Q: What is the target, and where is its binding site?

A: It is an NFACT RNA-binding domain-containing protein from a viral metagenome. The site spans strands, neighboring loops and part of a helix. All structures and binding effects here are model predictions, not experimental findings.

Q: The target sequence is: MKTTSVYIECIKTTIEYHIGGNAAENFDLIDNAEPNDIWFHVDGLPSAHIVASIPESMRLDKKQWLKIAKQGSVLCKQHSKYASQKNLPIVFTEIKNVEKTDVIGRVNITNQRTVYI

The starting binder, a nanobody, is: QVQLVESGGGLVQAGGSLRLSCAASGRTSGVSNMGWFRRAPGKEREFVATILRNGDITFYTDSVKGRFTISRDHAKNTVSLQMNSLRPEDTAVYYCAAILGYYSDDPDDLYGYWGQGTRVTVSA

How do they meet?

A: With each chain numbered sequentially, the binder's CDR3 loop lies against target residues including His41, Pro46 and Arg106. Its CDR2 loop reaches target Pro89 and Tyr116. Each trial swaps binder residues in the parent, meaning the best design so far.

Q: What do Tyr102Ala, Tyr103Glu and Ser104Arg do together in CDR3?

A: Tyr102 touches target Thr101, Arg106 and Asn108. Tyr103 sits among target Trp39, His41, Asp43, Val91 and Ile109, hydrogen-bonding to Asp43 and pairing backbones with Val107. Ser104 touches target Arg106, and its backbone bonds to His41 and Ser47.

The trio is expected to reduce affinity, so the parent stays. No reliable binding arrangement emerges. Losing two aromatic rings and adding charges may both hurt.

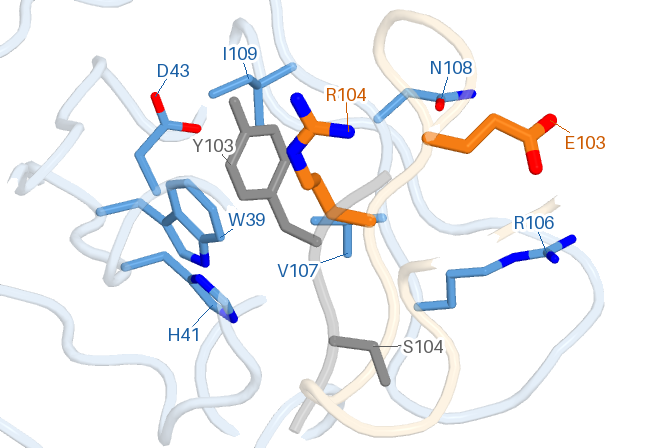
Tyr103Glu and Ser104Arg are overlaid on the parent's pose near target Trp39, His41 and Arg106, with old side chains gray, new ones orange and target residues blue. Dashes in these pictures mark polar contacts in a single prediction; a bond that most other predictions lack is treated as absent in the text.

Q: What about Asp105Ser with Pro107Ile?

A: In CDR3, Asp105 hydrogen-bonds to target Asn26 and the backbone of Ala23, while Pro107 rests on target Pro46. This pair is expected to enhance affinity and is carried forward. Ser105 keeps only the Asn26 bond, and Ile107 still meets Pro46. Its branched hydrocarbon may cover that ring better, though this trial cannot separate the swaps.

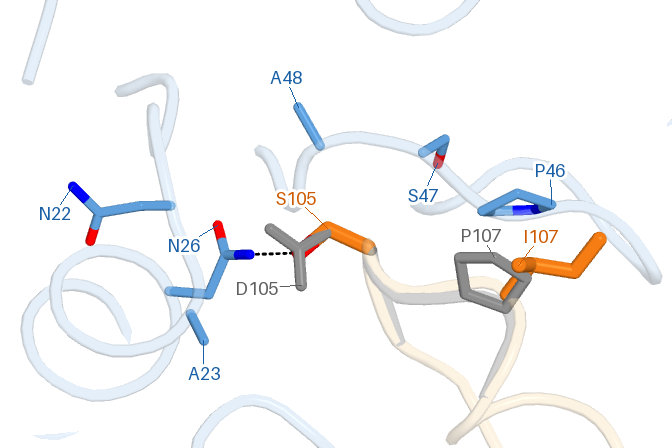
Asp105Ser and Pro107Ile appear with target Ala23, Asn26 and Pro46.

Q: And Ile107Arg alone?

A: Replacing the isoleucine that lies against target Pro46 is expected to reduce affinity sharply, so Ile107 stays. The variant cannot be placed with confidence. A long, charged side chain is probably a poor partner for the nonpolar proline ring.

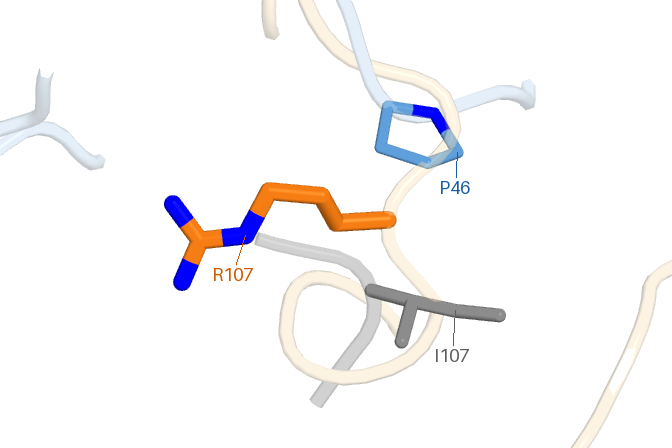
Ile107Arg is laid onto the parent's pose beside target Pro46.

Q: How do Tyr103His and Ser105Leu fare?

A: Tyr103 occupies the patch around target Trp39 and bonds to Asp43; Ser105 bonds to target Asn26. A large reduction in affinity is expected, and neither swap is kept. The pose is uncertain, but histidine may be too short to stand in for tyrosine, and leucine's side chain cannot hydrogen-bond.

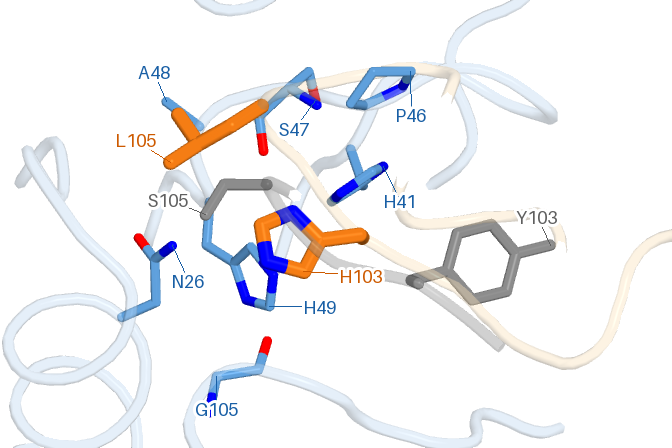
Tyr103His and Ser105Leu are superimposed on the parent's pose near target Asn26, His41 and His49.

Q: What happens with Asn33Ser in CDR1, plus Ile99Asn and Tyr102Val in CDR3?

A: Asn33 grazes target Asp43 and Gly44, Ile99 rests against that glycine, and Tyr102 contacts target Thr101, Arg106 and Asn108. The combination is expected to enhance affinity and becomes the parent.

Ser33 now sits against Gly44 and hydrogen-bonds to its backbone, while Asn99 only brushes it. Val102 retains the Arg106 contact, and binder Ser104 loses its backbone bond to target Ser47. Glycine leaves its backbone accessible, so a small polar partner may suit it, although the gain belongs to all three swaps together.

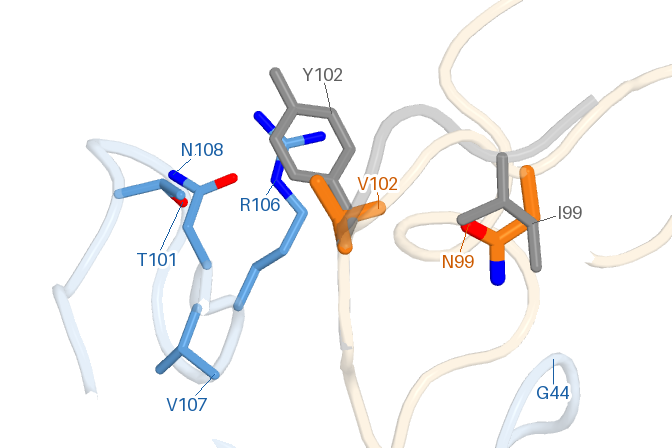
Tyr102Val and Ile99Asn are shown with target Gly44, Thr101, Arg106 and Asn108.

Q: What comes of Tyr103Gln, Ser104Leu and Ile107Phe?

A: Tyr103 covers the target's Trp39 patch, Ser104 meets target His41 and Arg106, and Ile107 touches target Pro46. These swaps are expected to reduce affinity greatly and are dropped. No dependable pose results. Glutamine lacks tyrosine's broad ring, and the other two add bulk that may not fit.

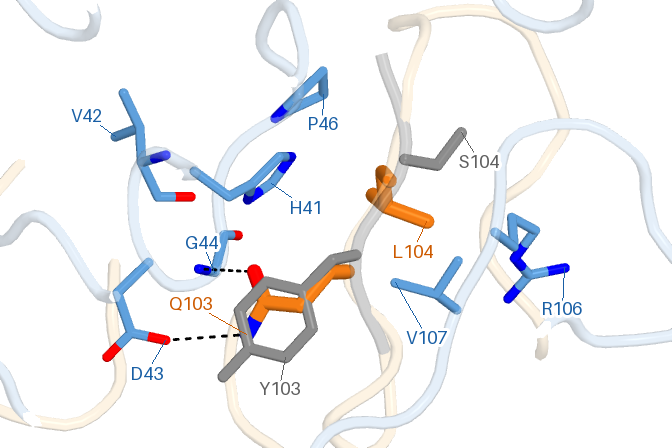
Tyr103Gln and Ser104Leu are drawn near target His41, Asp43 and Arg106.

Q: And Asn99Ile with Asp106Asn?

A: Both CDR3 residues make glancing contacts, Asn99 with target Gly44 and Asp106 with target Pro46. Affinity is expected to stay about the same, so the parent remains. Ile99 rests on Gly44 again, and Asn106 skims target Ala23 and Pro46. The backbones of binder Ser104 and Asp109 gain bonds to target Ser47 and Arg106, respectively. The contacts do not explain why no benefit follows.

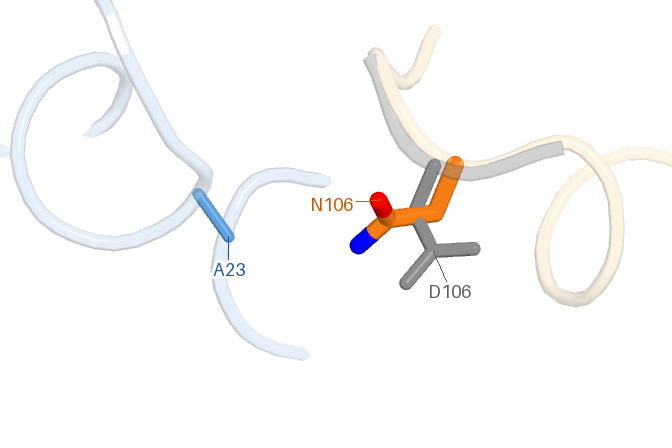
Asp106Asn appears beside target Ala23.

Q: What does Ser104Glu do by itself?

A: Ser104 touches target Arg106 and bonds through its backbone to target His41. The swap is expected to reduce affinity, and serine stays. Glu104 keeps the His41 bond and adds bonds to the backbones of target Ser47 and Arg106. Binder Asp109 also bonds to Arg106 but leaves target Val103. Fitting a larger, charged group here, partly stripped of water, may cost more than the new bonds repay.

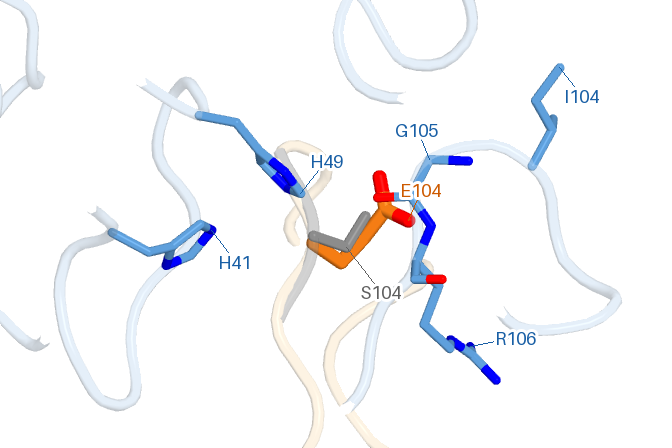
Ser104Glu is shown among target His41, His49, Gly105 and Arg106.

Q: How about Val102Pro, Ser105Tyr and Tyr111Lys, all in CDR3?

A: Val102 contacts target Arg106, Ser105 bonds to target Asn26, and Tyr111 just reaches target Gly44. Affinity is expected to fall steeply, and the parent is retained. The variant has no convincing placement. Proline could distort the loop, or tyrosine could crowd position 105, but neither effect is isolated.

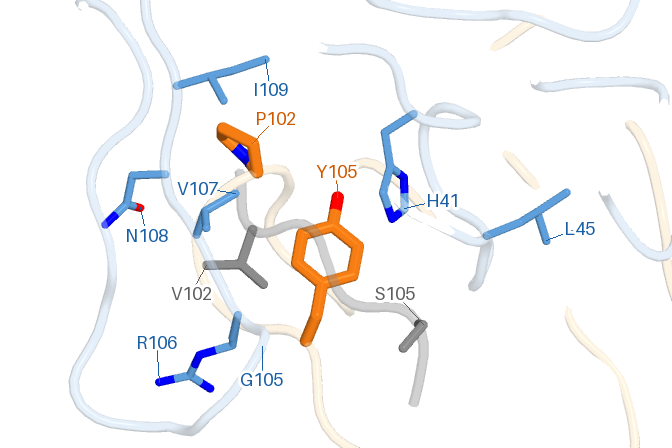
Ser105Tyr and Val102Pro are overlaid on the parent's pose near target His41, Arg106 and Asn108.

Q: What about Gly55Thr in CDR2?

A: Gly55 has no lasting contact with the target. Threonine is expected to enhance affinity and joins the parent. Thr55 lies against target Tyr116, and binder Ser104 regains its backbone bond to target Ser47. The likely benefit is a side chain that reaches an aromatic surface where glycine offers none.

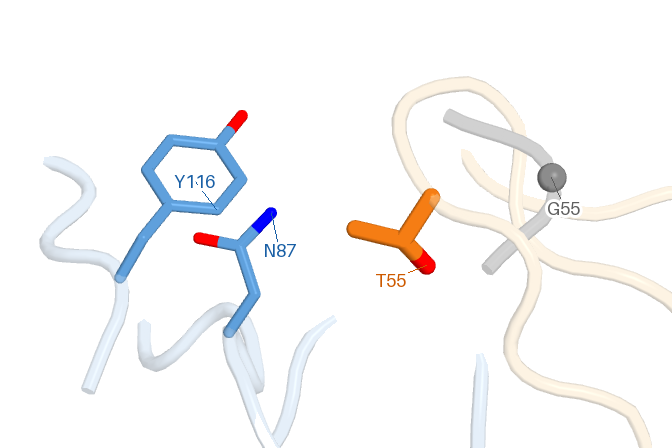
Gly55Thr is shown near target Asn87 and Tyr116, with the old binder laid onto the new pose.

Q: And Leu52Val, in the same loop?

A: Leu52 touches target Gly44, Leu45 and Pro89. Little change in affinity is expected, so leucine stays. Val52 loses Gly44 but keeps the other two, suggesting that a shorter hydrophobic side chain serves this nonpolar patch adequately.

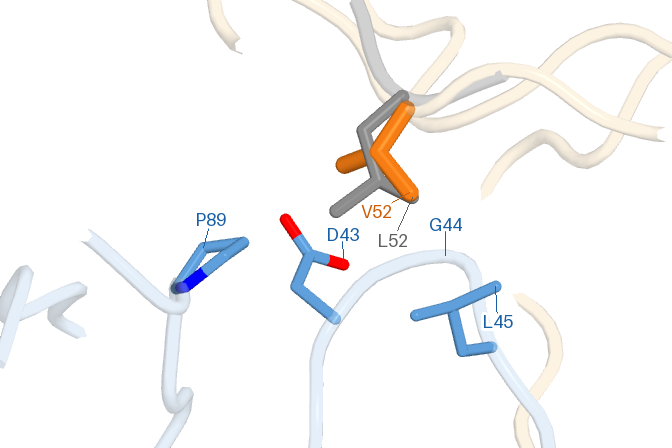
Leu52Val appears with target Gly44, Leu45 and Pro89.

Q: What is the effect of Asp106Ile?

A: Asp106 only grazes target Pro46. The swap is expected to leave affinity essentially unchanged and is not adopted. Ile106 merely brushes target Ala23 and Pro46, so this position is probably too peripheral for its chemistry to matter much.

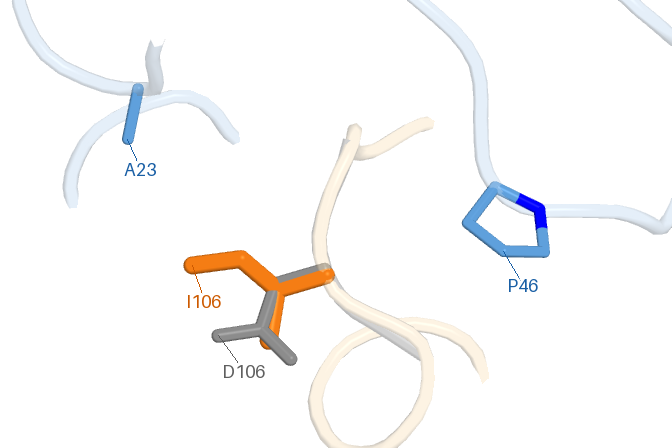
Asp106Ile is drawn with target Ala23 and Pro46.

Q: How do Arg53Leu and Asn54Ser fare in CDR2?

A: Arg53 has no consistent target partner, while Asn54 hydrogen-bonds to target Tyr116. Expected affinity is about level, and the parent stands. Leu53 also finds no partner, and Ser54 loses the bond, only skimming target Pro89 and Tyr116. Binder Phe59 gains contact with target Leu45 as binder Ile57 loses target Leu88. The changes may offset each other, or the bond may contribute little.

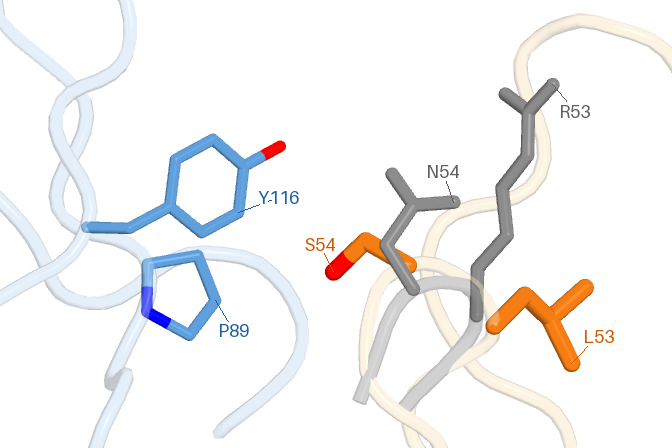
Asn54Ser and Arg53Leu are shown with target Pro89 and Tyr116.

Q: What follows from Leu52Ala, Tyr103Phe and Tyr111Asn?

A: Leu52 meets target Gly44, Leu45 and Pro89, Tyr103 bonds to target Asp43 within the Trp39 patch, and Tyr111 brushes target Gly44. The set is expected to reduce affinity severely and is discarded. No trustworthy pose emerges. Phenylalanine lacks the hydroxyl for bonding to Asp43, and alanine gives up hydrophobic surface, so several losses may add up.

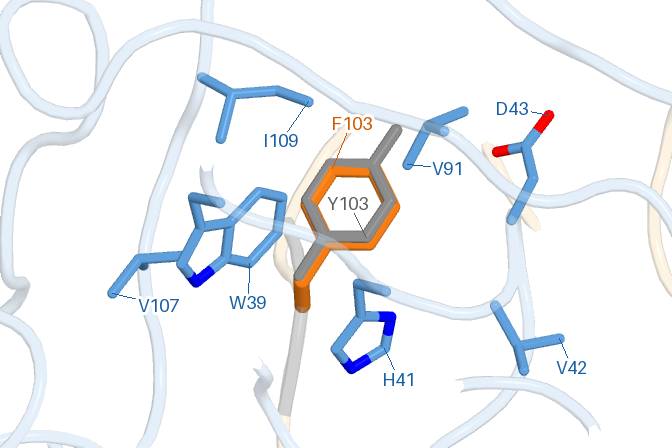
Tyr103Phe appears among target Trp39, His41, Asp43, Val91 and Ile109.

Q: What about Ser105Asp, restoring the starting residue?

A: Ser105 hydrogen-bonds to target Asn26. No appreciable shift in affinity is expected, and serine is kept. Asp105 bonds to the backbone of target Ala23 instead, so either small polar residue seems to suit this helix. That hints that Pro107Ile drives the earlier paired gain, although the parent now differs.

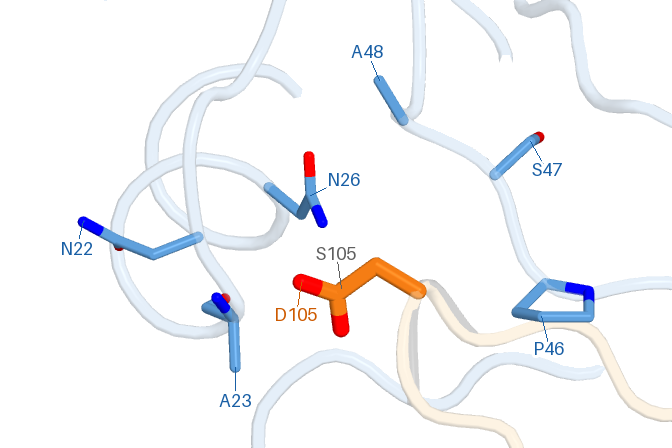
Ser105Asp is drawn near target Asn22, Ala23 and Asn26.

Q: And Asn54Leu, Ser104Leu and Asp109Phe?

A: Asn54 bonds to target Tyr116; Ser104 engages target His41, Ser47 and Arg106; and CDR3's Asp109 touches target Val103. Together the swaps are expected to reduce affinity greatly, so none is kept.

Leu54 loses its bond and hardly reaches Tyr116. Leu104 keeps the backbone bonds and lies against target Gly105 and Arg106, while Phe109 trades Val103 for a backbone bond to Arg106. Added bulk may strain the loop, but the contacts do not account for so large a drop.

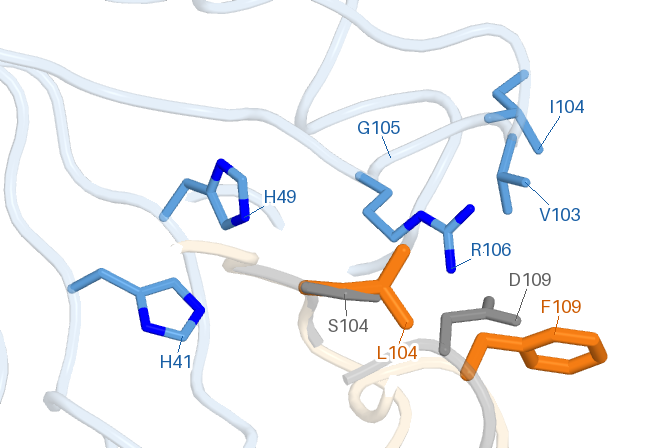
Ser104Leu and Asp109Phe appear with target His41, Val103, Gly105 and Arg106.

Q: What does Gly30Ser do in CDR1?

A: Gly30 makes no persistent target contact. Affinity is expected to hold roughly steady, and the parent is unchanged. Ser30 makes none either, probably because it lies outside the interface.

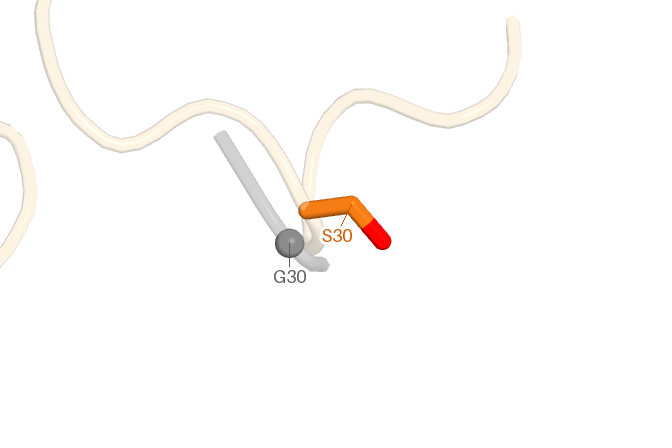
Gly30Ser is shown with no target residue close enough to draw.

Q: Which design is best overall?

A: The one carrying Asn33Ser, Gly55Thr, Ile99Asn, Tyr102Val, Asp105Ser and Pro107Ile. Together these are expected to enhance affinity greatly over the start, and the interface is predicted with confidence.

Its sequence is: QVQLVESGGGLVQAGGSLRLSCAASGRTSGVSSMGWFRRAPGKEREFVATILRNTDITFYTDSVKGRFTISRDHAKNTVSLQMNSLRPEDTAVYYCAANLGVYSSDIDDLYGYWGQGTRVTVSA

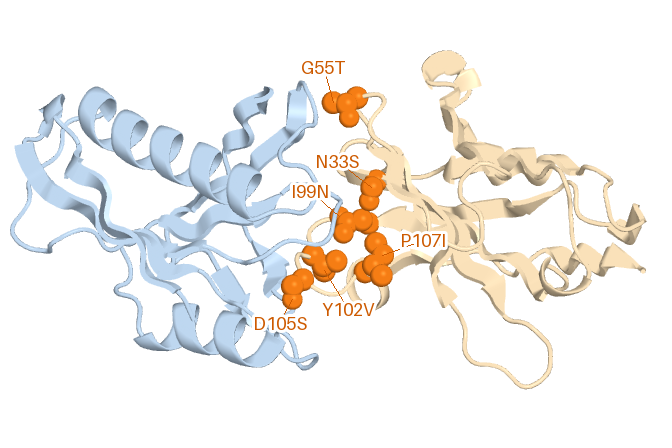
The whole final complex shows the target in pale blue and the binder in pale orange, with side chains that differ from the start as orange spheres.

Q: So what does this target want from a binder?

A: The predictions favor a CDR3 centered on Tyr103, with its ring against the target's Trp39 patch and its hydroxyl available to Asp43. Every variant replacing it fares worse, though always alongside other swaps. Next to it, they favor a small serine at 104, serine or aspartate at 105 facing the target helix, and hydrophobic Ile107 on target Pro46. Binder Leu110 covers target Leu45 and Pro46, and valine at 102 appears sufficient against target Arg106.

Outside CDR3, the favored design has Ser33 bonding to the backbone of target Gly44, a hydrophobic residue at 52 against target Leu45 and Pro89, and Thr55 on target Tyr116. Binder positions 30, 53, 54 and 106 tolerate some change.

The predictions argue most directly against arginine at 107 and glutamate at 104. On the less certain evidence of combined swaps, they also disfavor replacing Tyr103 or putting bulky side chains at 104 and 105.